# An antibody Fv against phosphoribosylglycinamide formyltransferase 1

The binder covers a helix of phosphoribosylglycinamide formyltransferase 1, the loops on either side of it, and some neighbouring strand and loop residues. Every structure and binding effect described here is computed, not measured.

Target sequence: MRILSPEFIKKFKNRILNIHPSILPAFPGLDAQRQAIESGASHSGCTVHFVDEGVDTGPILVQETVKIKNDDTEETLSKRILAKEHKAYPEAVRLIAEKKISVVGRKVKILS

Starting Fv: VH: EVQLVQSGAEVKKPGASVKVSCKASGYTSTSYLMYWVRQAPGQGLEWIGEIYSHSGKTNFNEKFKSRATLTVDTSTSTAYLELSSLRSEDTAVYYCARFGRNAYWGQGTLVTVSS VL: DIQMTQSPSSLSASVGDRVTITCKASQNIFVFLAWFQQKPGKAPKGLIRSADILQSGVPSRFSGSGSGTDFTLTISSLQPEDFATYYCQQWLAVPKTFGQGTKVEIK

The predicted pose of the binder on its target:
Amino acid sequence: MRILSPEFIKKFKNRILNIHPSILPAFPGLDAQRQAIESGASHSGCTVHFVDEGVDTGPILVQETVKIKNDDTEETLSKRILAKEHKAYPEAVRLIAEKKISVVGRKVKILS
Amino acid sequence: EVQLVQSGAEVKKPGASVKVSCKASGYTSTSYLMYWVRQAPGQGLEWIGEIYSHSGKTNFNEKFKSRATLTVDTSTSTAYLELSSLRSEDTAVYYCARFGRNAYWGQGTLVTVSS
Amino acid sequence: DIQMTQSPSSLSASVGDRVTITCKASQNIFVFLAWFQQKPGKAPKGLIRSADILQSGVPSRFSGSGSGTDFTLTISSLQPEDFATYYCQQWLAVPKTFGQGTKVEIK
């Protein structure tokens, strides 16, 4: 993971996207799939969000849920989440491109 | 069968520190999430914080963040909560709990803070 | 912080009754909810994880349902050993807060 300077993030506020392999705010940072498995969660997923100064704390645009199977490993869970990332990321880009989002504080509103 | 066995009751004066141990026995997995929870007399459950055994990553209730330390010694299968700057309001039963597909709770450790 | 509100705070019921306890989250927690039972003088015991998954060794008369913000624990036929206080807990966000508890008393 690259560490972006606070000055860079302020300059590009609400312009940098990240996709994280969990249902944020659950399982932030490194090893999200390990965290999900260790916690005994039945679900995780992926989250597309704007980058801010925190780790995985910026406004959320799109989330997709994924079931966790009893026999999942980090690898099998990662593959299942990746399939949902392929849906979530284009949806977030589409919303931005169509100017259908408004950021109010730390929340994203989807415009019609 | 997994059991979590906690250290015995403690009586402390205000301003002191306490360190509660939680030893796992009856083996299943070395990678787990451990919670620490307390319950003041006659009150509900209050989440203190958590530690992931594999990374040592911790998260805290902000109420305790400046005073609480969580550690795990994997060689002895023992987790620790240390709470400093004790006050009478910290009088409670302190529990460890290991979450995963099943939840296992320690028996609790009574910490009494009195002058 | 995500607040967890249980209803009722207490109830009395007879053996054989169907008992329903609700838990409401102040925001969407998906299915990141657990239910615990605590008997007087004892540590809590896990009942339900992830809203509706019964923990090992828990009698089948216990069930959980719900997602999002509204969750329910049901005891289909109350037994004398079910006298206890029941807590919900969300684990989506730090701090991982508990509801205030529901005391179930047997008539």
């Amino acid at each position: 993971m690259r560490i972006l300077s606070p000055e860079f993030i302020k300059k590009f506020k609400n312009r940098i996207l990240n996709i994280h392999p969990s249902i944020l705010p659950a399982f932030p940072g490194l090893d999200a799939q390990r965290q999900a498995i260790e916690s005994g969660a039945s679900h995780s997923g992926c989250t597309v969000h704007f980058v801010d100064e925190g780790v995985d704390t910026g406004p959320i645009l799109v989330q997709e849920t994924v079931k966790i199977k009893n026999d999942d490993t980090e690898e099998t869970l990662s593959k299942r989440i990746l399939a949902k990332e392929h849906k979530a990321y284009p949806e977030a880009v589409r919303l931005i491109a169509e100017k259908k989002i408004s950021v109010v504080g730390r929340k994203v509103k989807i415009l019609s | 069968e997994v059991q979590l066995v906690q250290s015995g009751a403690e009586v402390k004066k205000p301003g002191a520190s306490v360190k509660v141990s939680c030893k796992a026995s009856g083996y299943t997995s070395t990678s787990y999430l451990m919670y620490w929870v307390r319950q003041a007399p006659g009150q509900g459950l209050e989440w203190i914080g958590e530690i992931y055994s594999h990374s040592g990553k911790t998260n805290f209730n902000e109420k305790f963040k400046s005073r609480a330390t969580l550690t795990v010694d994997t060689s002895t299968s023992t987790a620790y909560l240390e709470l400093s700057s004790l006050r009478s309001e910290d009088t409670a039963v302190y529990y460890c709990a290991r979450f995963g597909r099943n939840a296992y709770w320690g028996q609790g450790t009574l910490v009494t803070v009195s002058s | 912080d995500i607040q967890m509100t249980q209803s009722p705070s207490s109830l009395s019921a007879s053996v054989g009754d169907r008992v329903t306890i609700t838990c409401k989250a102040s925001q969407n927690i998906f299915v990141f909810l657990a239910w615990f039972q605590q008997k007087p003088g004892k540590a809590p015991k896990g009942l339900i994880r992830s809203a509706d998954i019964l923990q090992s060794g828990v009698p089948s008369r216990f069930s959980g349902s719900g997602s999002g913000t509204d969750f329910t624990l049901t005891i289909s036929s109350l037994q004398p050993e079910d006298f206890a206080t029941y807590y919900c807990q969300q684990w989506l966000a730090v701090p991982k807060t508990f509801g205030q508890g529901t005391k179930v008393e047997i008539k």

Numbering is sequential along each chain and follows no antibody scheme. Binder residues are labelled heavy or light, and unlabelled residues belong to the target. Each mutant is compared with the parent sequence, the best design so far.

## The heavy chain and the target helix

The heavy F99S mutant is predicted to bind more strongly than the parent sequence. In CDR-H3, heavy Phe99 only grazes Glu38 and Ser39. Serine hydrogen-bonds to the Ser39 backbone, and heavy Gly100 gains a backbone-to-backbone bond with the same residue. Removing the ring probably lets the loop settle against the end of the helix. The mutation is kept.

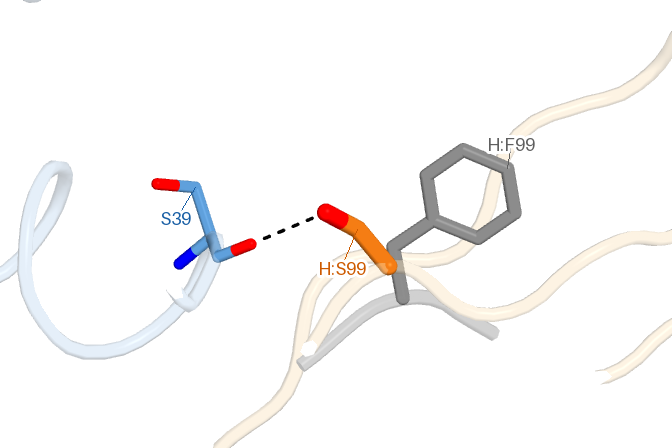
Heavy F99S beside Ser39, with the old side chain gray, the new one orange and target residues blue. The close-ups each come from a single predicted structure, whose polar contacts are dashed; the description keeps to bonds found in a majority of the models.

Modelled binding improves after heavy L33F and H54Y. In CDR-H1, heavy Leu33 rests on Ser39 and shares a backbone hydrogen bond with Glu38; phenylalanine lacks that bond but covers both Gln35 and Ser39. In CDR-H2, heavy Tyr54 gives up the histidine's hydrogen bond to Arg34, still lies against it, and reaches Asp31.

Nearby, heavy Tyr52 gains a hydrogen bond to Glu38, while heavy Lys57 and heavy Ser99 lose theirs to the target backbone. Broader aromatic cover of the helix may explain the gain, though neither mutation is tested alone. Both are carried forward.

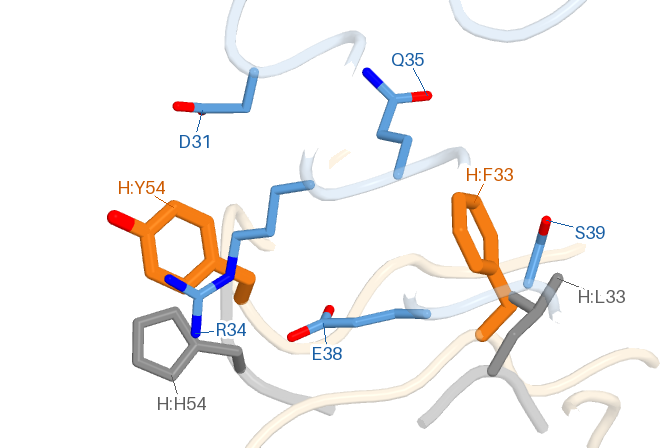
Heavy L33F and H54Y with Asp31, Arg34, Gln35, Glu38 and Ser39.

## Around Ser42 and His43

For light S50G, the interface is predicted to bind about as well as before. In CDR-L2, light Ser50 sits against Ser42 and hydrogen-bonds to its side chain and backbone, whereas glycine hardly reaches it. Those bonds may bring little net benefit, since water can satisfy the same groups. The parent sequence stays.

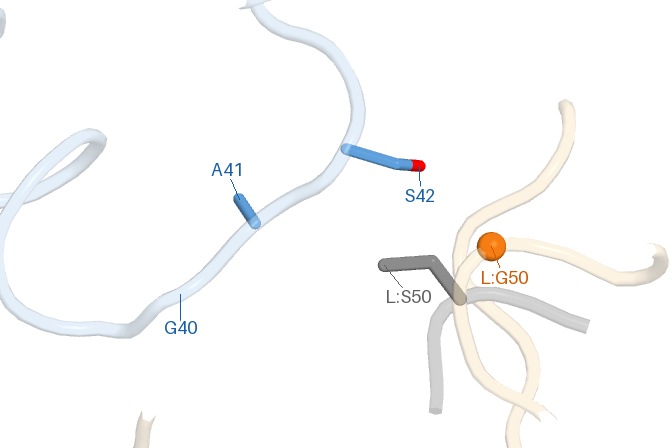
Light S50G beside Gly40, Ala41 and Ser42.

The computed binding outlook for light V31T is likely neutral. This CDR-L1 position exchanges packing against His43 for a hydrogen bond to Ser42, and heavy Phe33 loses contact with Ser39. Threonine is close to valine in shape, and the trade appears even. The mutation is not adopted here.

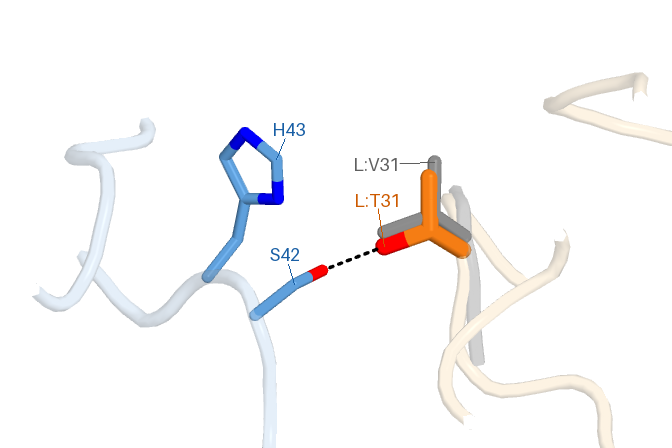
Light V31T beside Ser42 and His43.

A mutant combining heavy Y32F, F33A and R101Q with light S50R is expected to perform far worse than the parent sequence. It cannot be placed reliably on the target, so its contacts are unknown. Heavy Tyr32 is marginal in the parent sequence, but heavy Phe33 covers the helix, heavy Arg101 bonds to the Asn70 backbone, and light Ser50 meets Ser42. Disturbing any of these could contribute.

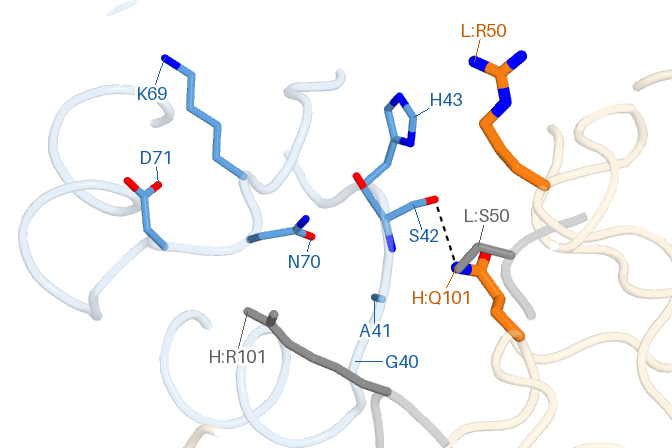
Light S50R and heavy R101Q with Gly40 to His43 and Lys69 to Asp71.

## The light chain and the nonpolar loop

In the model, light V31A with F32M seems to bind far less strongly than the parent sequence. Light Phe32 spans Ile23, Ala26 and Phe27, while methionine retains only Ala26. Light Ala31 also loses most of valine's contact with His43. Thinner nonpolar packing is the likely cause, and a restored bond from heavy Lys57 to the Pro28 backbone does not compensate.

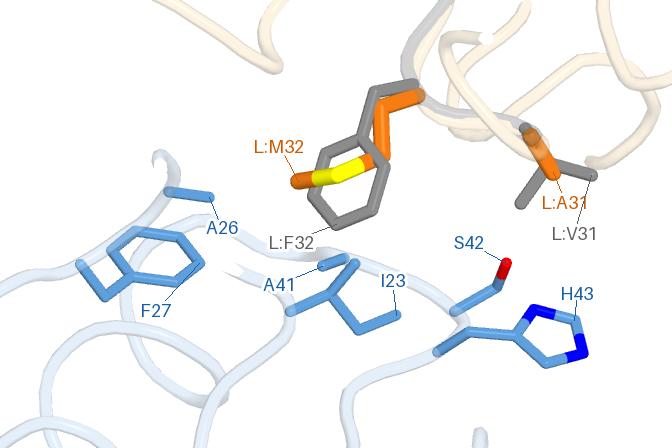
Light V31A and F32M with Ile23, Ala26, Phe27 and His43.

Predicted binding remains comparable after light V94P. Neither side chain at this CDR-L3 position makes lasting contact with the target. Light Leu92 loses its backbone bond with Ala26, perhaps because proline reshapes the loop, at no evident cost. The parent sequence is retained.

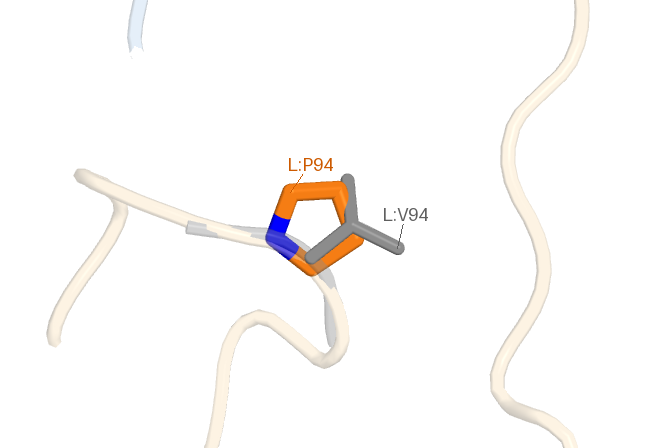
Light V94P, with no target residue near enough to draw.

With light F30W and S50K, the modelled interface binds far worse. Tryptophan covers Ile23, Gln63 and Thr65, as light Phe30 does. Light Lys50 loses serine's hydrogen bonds to Ser42, instead lying along Gly40 to Ser42 and bonding to the Gly40 backbone. The contacts do not explain so large a drop, though crowding or burial of lysine's charge might.

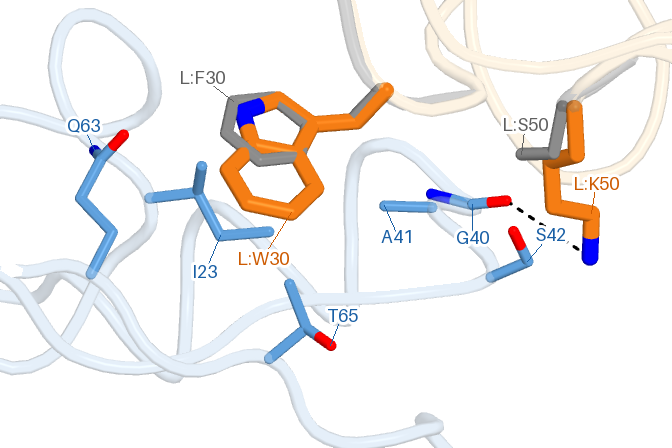
Light F30W and S50K with Ile23, Gly40 to Ser42, Gln63 and Thr65.

## Across the helix and its flanking loops

The predicted outlook for heavy Y32N and Y54R with light F32M and L92A is likely negative. Heavy Asn32, like tyrosine, only brushes Glu38. Heavy Arg54 gives up Asp31 and forms a salt bridge with Glu38, but brings positive charge close to Arg34. Light Met32 loses Phe27, and light Ala92 loses Pro25 while keeping its backbone bond with Ala26. Repulsion and reduced packing plausibly outweigh the salt bridge.

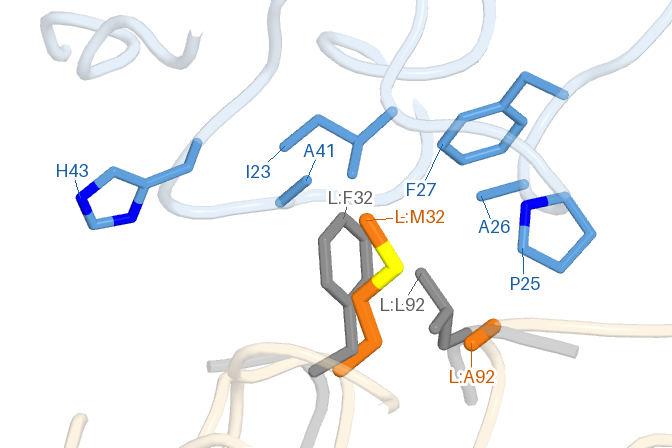
Light F32M and L92A with Ile23, Pro25, Ala26 and Phe27.

Against the target, heavy S31T with light F30Q, F32L and L92W is computed to perform far worse than the parent sequence. No dependable bound arrangement emerges. In the parent sequence, heavy Ser31 bonds to Glu38, and the light residues cover a largely nonpolar surface including Ile23, Pro25 and Phe27. Changing their shape and polarity together may spoil that fit.

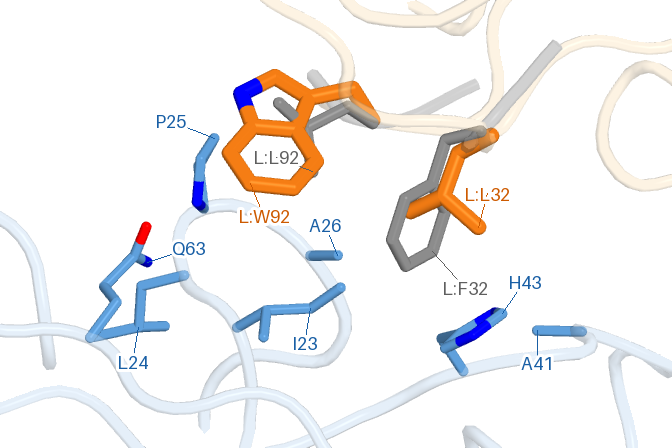
Light L92W and F32L with Ile23, Leu24, Pro25 and Ala26.

Heavy F33G seems, by prediction, to bind far less strongly than the parent sequence. Glycine offers nothing to replace the ring's contacts with Gln35 and Ser39. Heavy Ser31 and heavy Tyr52 also lose their hydrogen bonds to Glu38, and the tyrosine leaves Gln35. This single mutation suggests that the ring both packs against the helix and holds its neighbours in position.

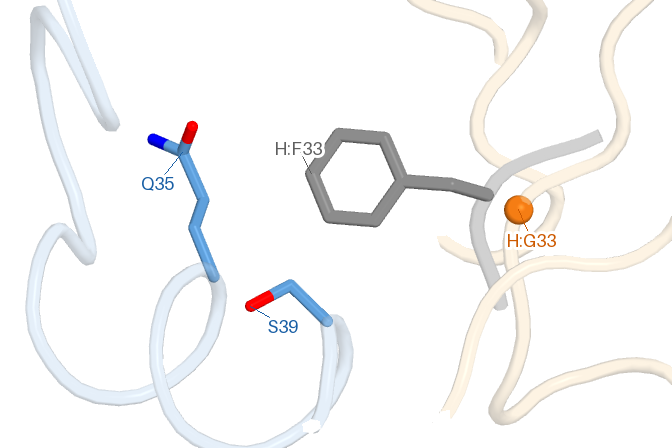
Heavy F33G beside Gln35 and Ser39.

Computed binding improves after heavy S55N with light V31T, S50G and W91S. Light Thr31 keeps valine's packing against His43 and adds hydrogen bonds to Ser42 and His43. Light Gly50 replaces serine's contacts with a bond from its own backbone to Ser42. Light Ser91 gives up tryptophan's contact with Ala41, and heavy position 55 has no steady contact before or after.

Light V31T and S50G are each neutral alone, so the gain presumably depends on their pairing or on the other mutations. Less bulk may let the light chain seat better. All four enter the parent sequence.

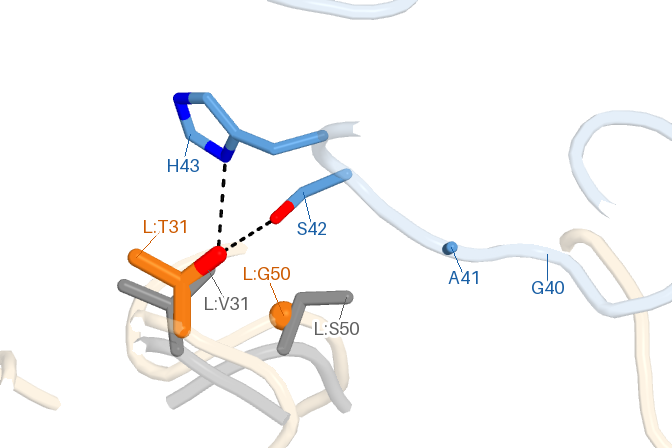
Light V31T and S50G with Gly40, Ala41, Ser42 and His43.

## Light CDR-L1, CDR-L2 and their neighbours

For light F32H, the interface is predicted to bind worse. Histidine keeps Ile23 but loses Ala26 and Phe27, although heavy Phe33 now reaches Phe27. A smaller, more polar ring appears less suited to this hydrophobic patch, consistent with the losses in the mutants carrying methionine or leucine here.

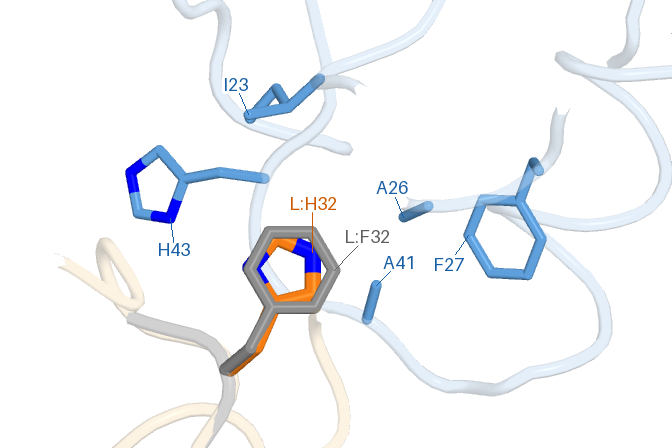
Light F32H with Ile23, Ala26, Phe27, Ala41 and His43.

The modelled outlook for light R49K with G50L is strongly negative. In the parent sequence, the framework residue light Arg49 bonds to the Gly40 backbone and light Gly50 bonds to Ser42. The mutant's placement is too uncertain to assign contacts. Lysine may miss arginine's bonding geometry, or leucine may crowd the target loop.

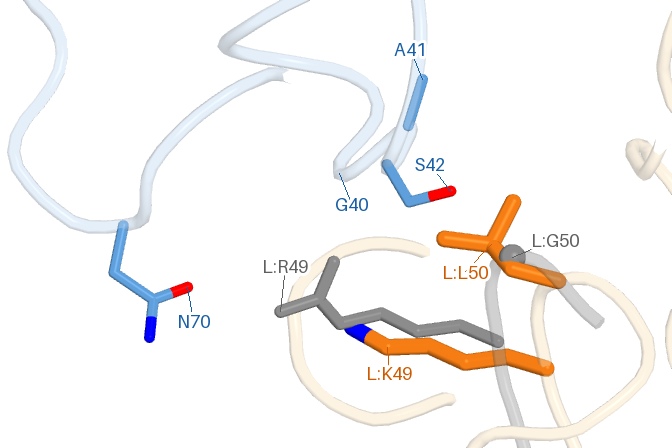
Light R49K and G50L with Gly40, Ala41, Ser42 and Asn70.

Light T31S with L92I is expected to perform on par with the parent sequence. Light Ile92 preserves leucine's packing against Pro25 and its backbone bond with Ala26. Light Ser31 loses threonine's hydrogen bonds and only skims Ser42 and His43, while light Phe30 picks up Gln63. The threonine's bonds thus appear dispensable in this combination. Neither mutation is kept.

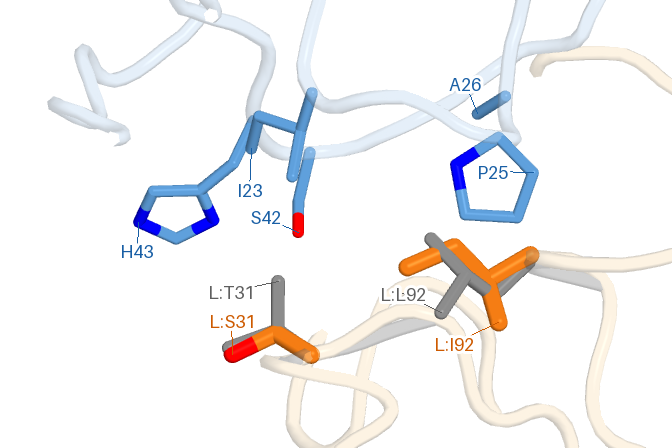
Light T31S and L92I with Ile23, Pro25, Ala26, Ser42 and His43.

Heavy Y52L and K57Y with light T31L and G50Q are predicted to leave binding far weaker than in the parent sequence. Heavy Leu52 loses tyrosine's packing and hydrogen bond at Glu38 and scarcely meets Gln35. Heavy position 57 stays peripheral, and light Leu31 loses threonine's hold on Ser42 and His43. Light Gln50 packs against Ala41 and Ser42 and bonds to the latter, and heavy Asn55 bonds to Asp31, but these contacts apparently cannot offset the losses.

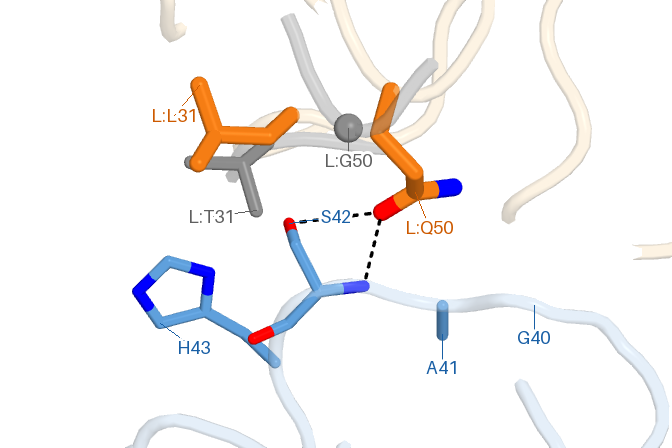
Light G50Q and T31L with Gly40, Ala41, Ser42 and His43.

## The whole interface

The best design carries heavy L33F, H54Y, S55N and F99S with light V31T, S50G and W91S. It is predicted to bind far better than the starting Fv, and its interface is modelled with confidence.

Final Fv: VH: EVQLVQSGAEVKKPGASVKVSCKASGYTSTSYFMYWVRQAPGQGLEWIGEIYSYNGKTNFNEKFKSRATLTVDTSTSTAYLELSSLRSEDTAVYYCARSGRNAYWGQGTLVTVSS VL: DIQMTQSPSSLSASVGDRVTITCKASQNIFTFLAWFQQKPGKAPKGLIRGADILQSGVPSRFSGSGSGTDFTLTISSLQPEDFATYYCQQSLAVPKTFGQGTKVEIK

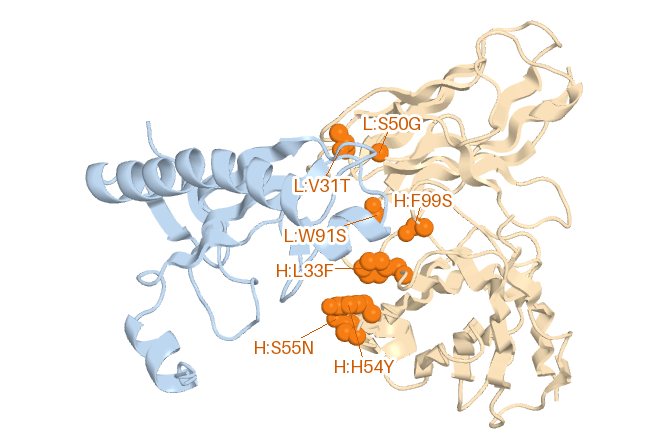
The final complex, with the target pale blue, the binder pale orange and side chains that differ from the start as orange spheres.

Along the helix from Arg34 to Ser39, the predictions favor aromatic side chains at heavy 33, 52 and 54, with the clearest evidence for heavy Phe33. Hydroxyls at heavy 31 and 52 pair with Glu38. A small residue at heavy 99 appears to let the CDR-H3 backbone meet Ser39, while heavy Arg101 reaches Asn70.

On the nonpolar loop from Ile23 to Phe27, they favor phenylalanine at light 32, supported by light Phe30 and by leucine or isoleucine at light 92. From Gly40 to His43, they favor compact residues at light 31 and 50, alongside light Arg49.

The predictions argue against stripping the ring from heavy 33 or making light 32 smaller or more polar. Long side chains at light 50 also look risky: every mutant carrying one is predicted to bind far worse, although each has other mutations too.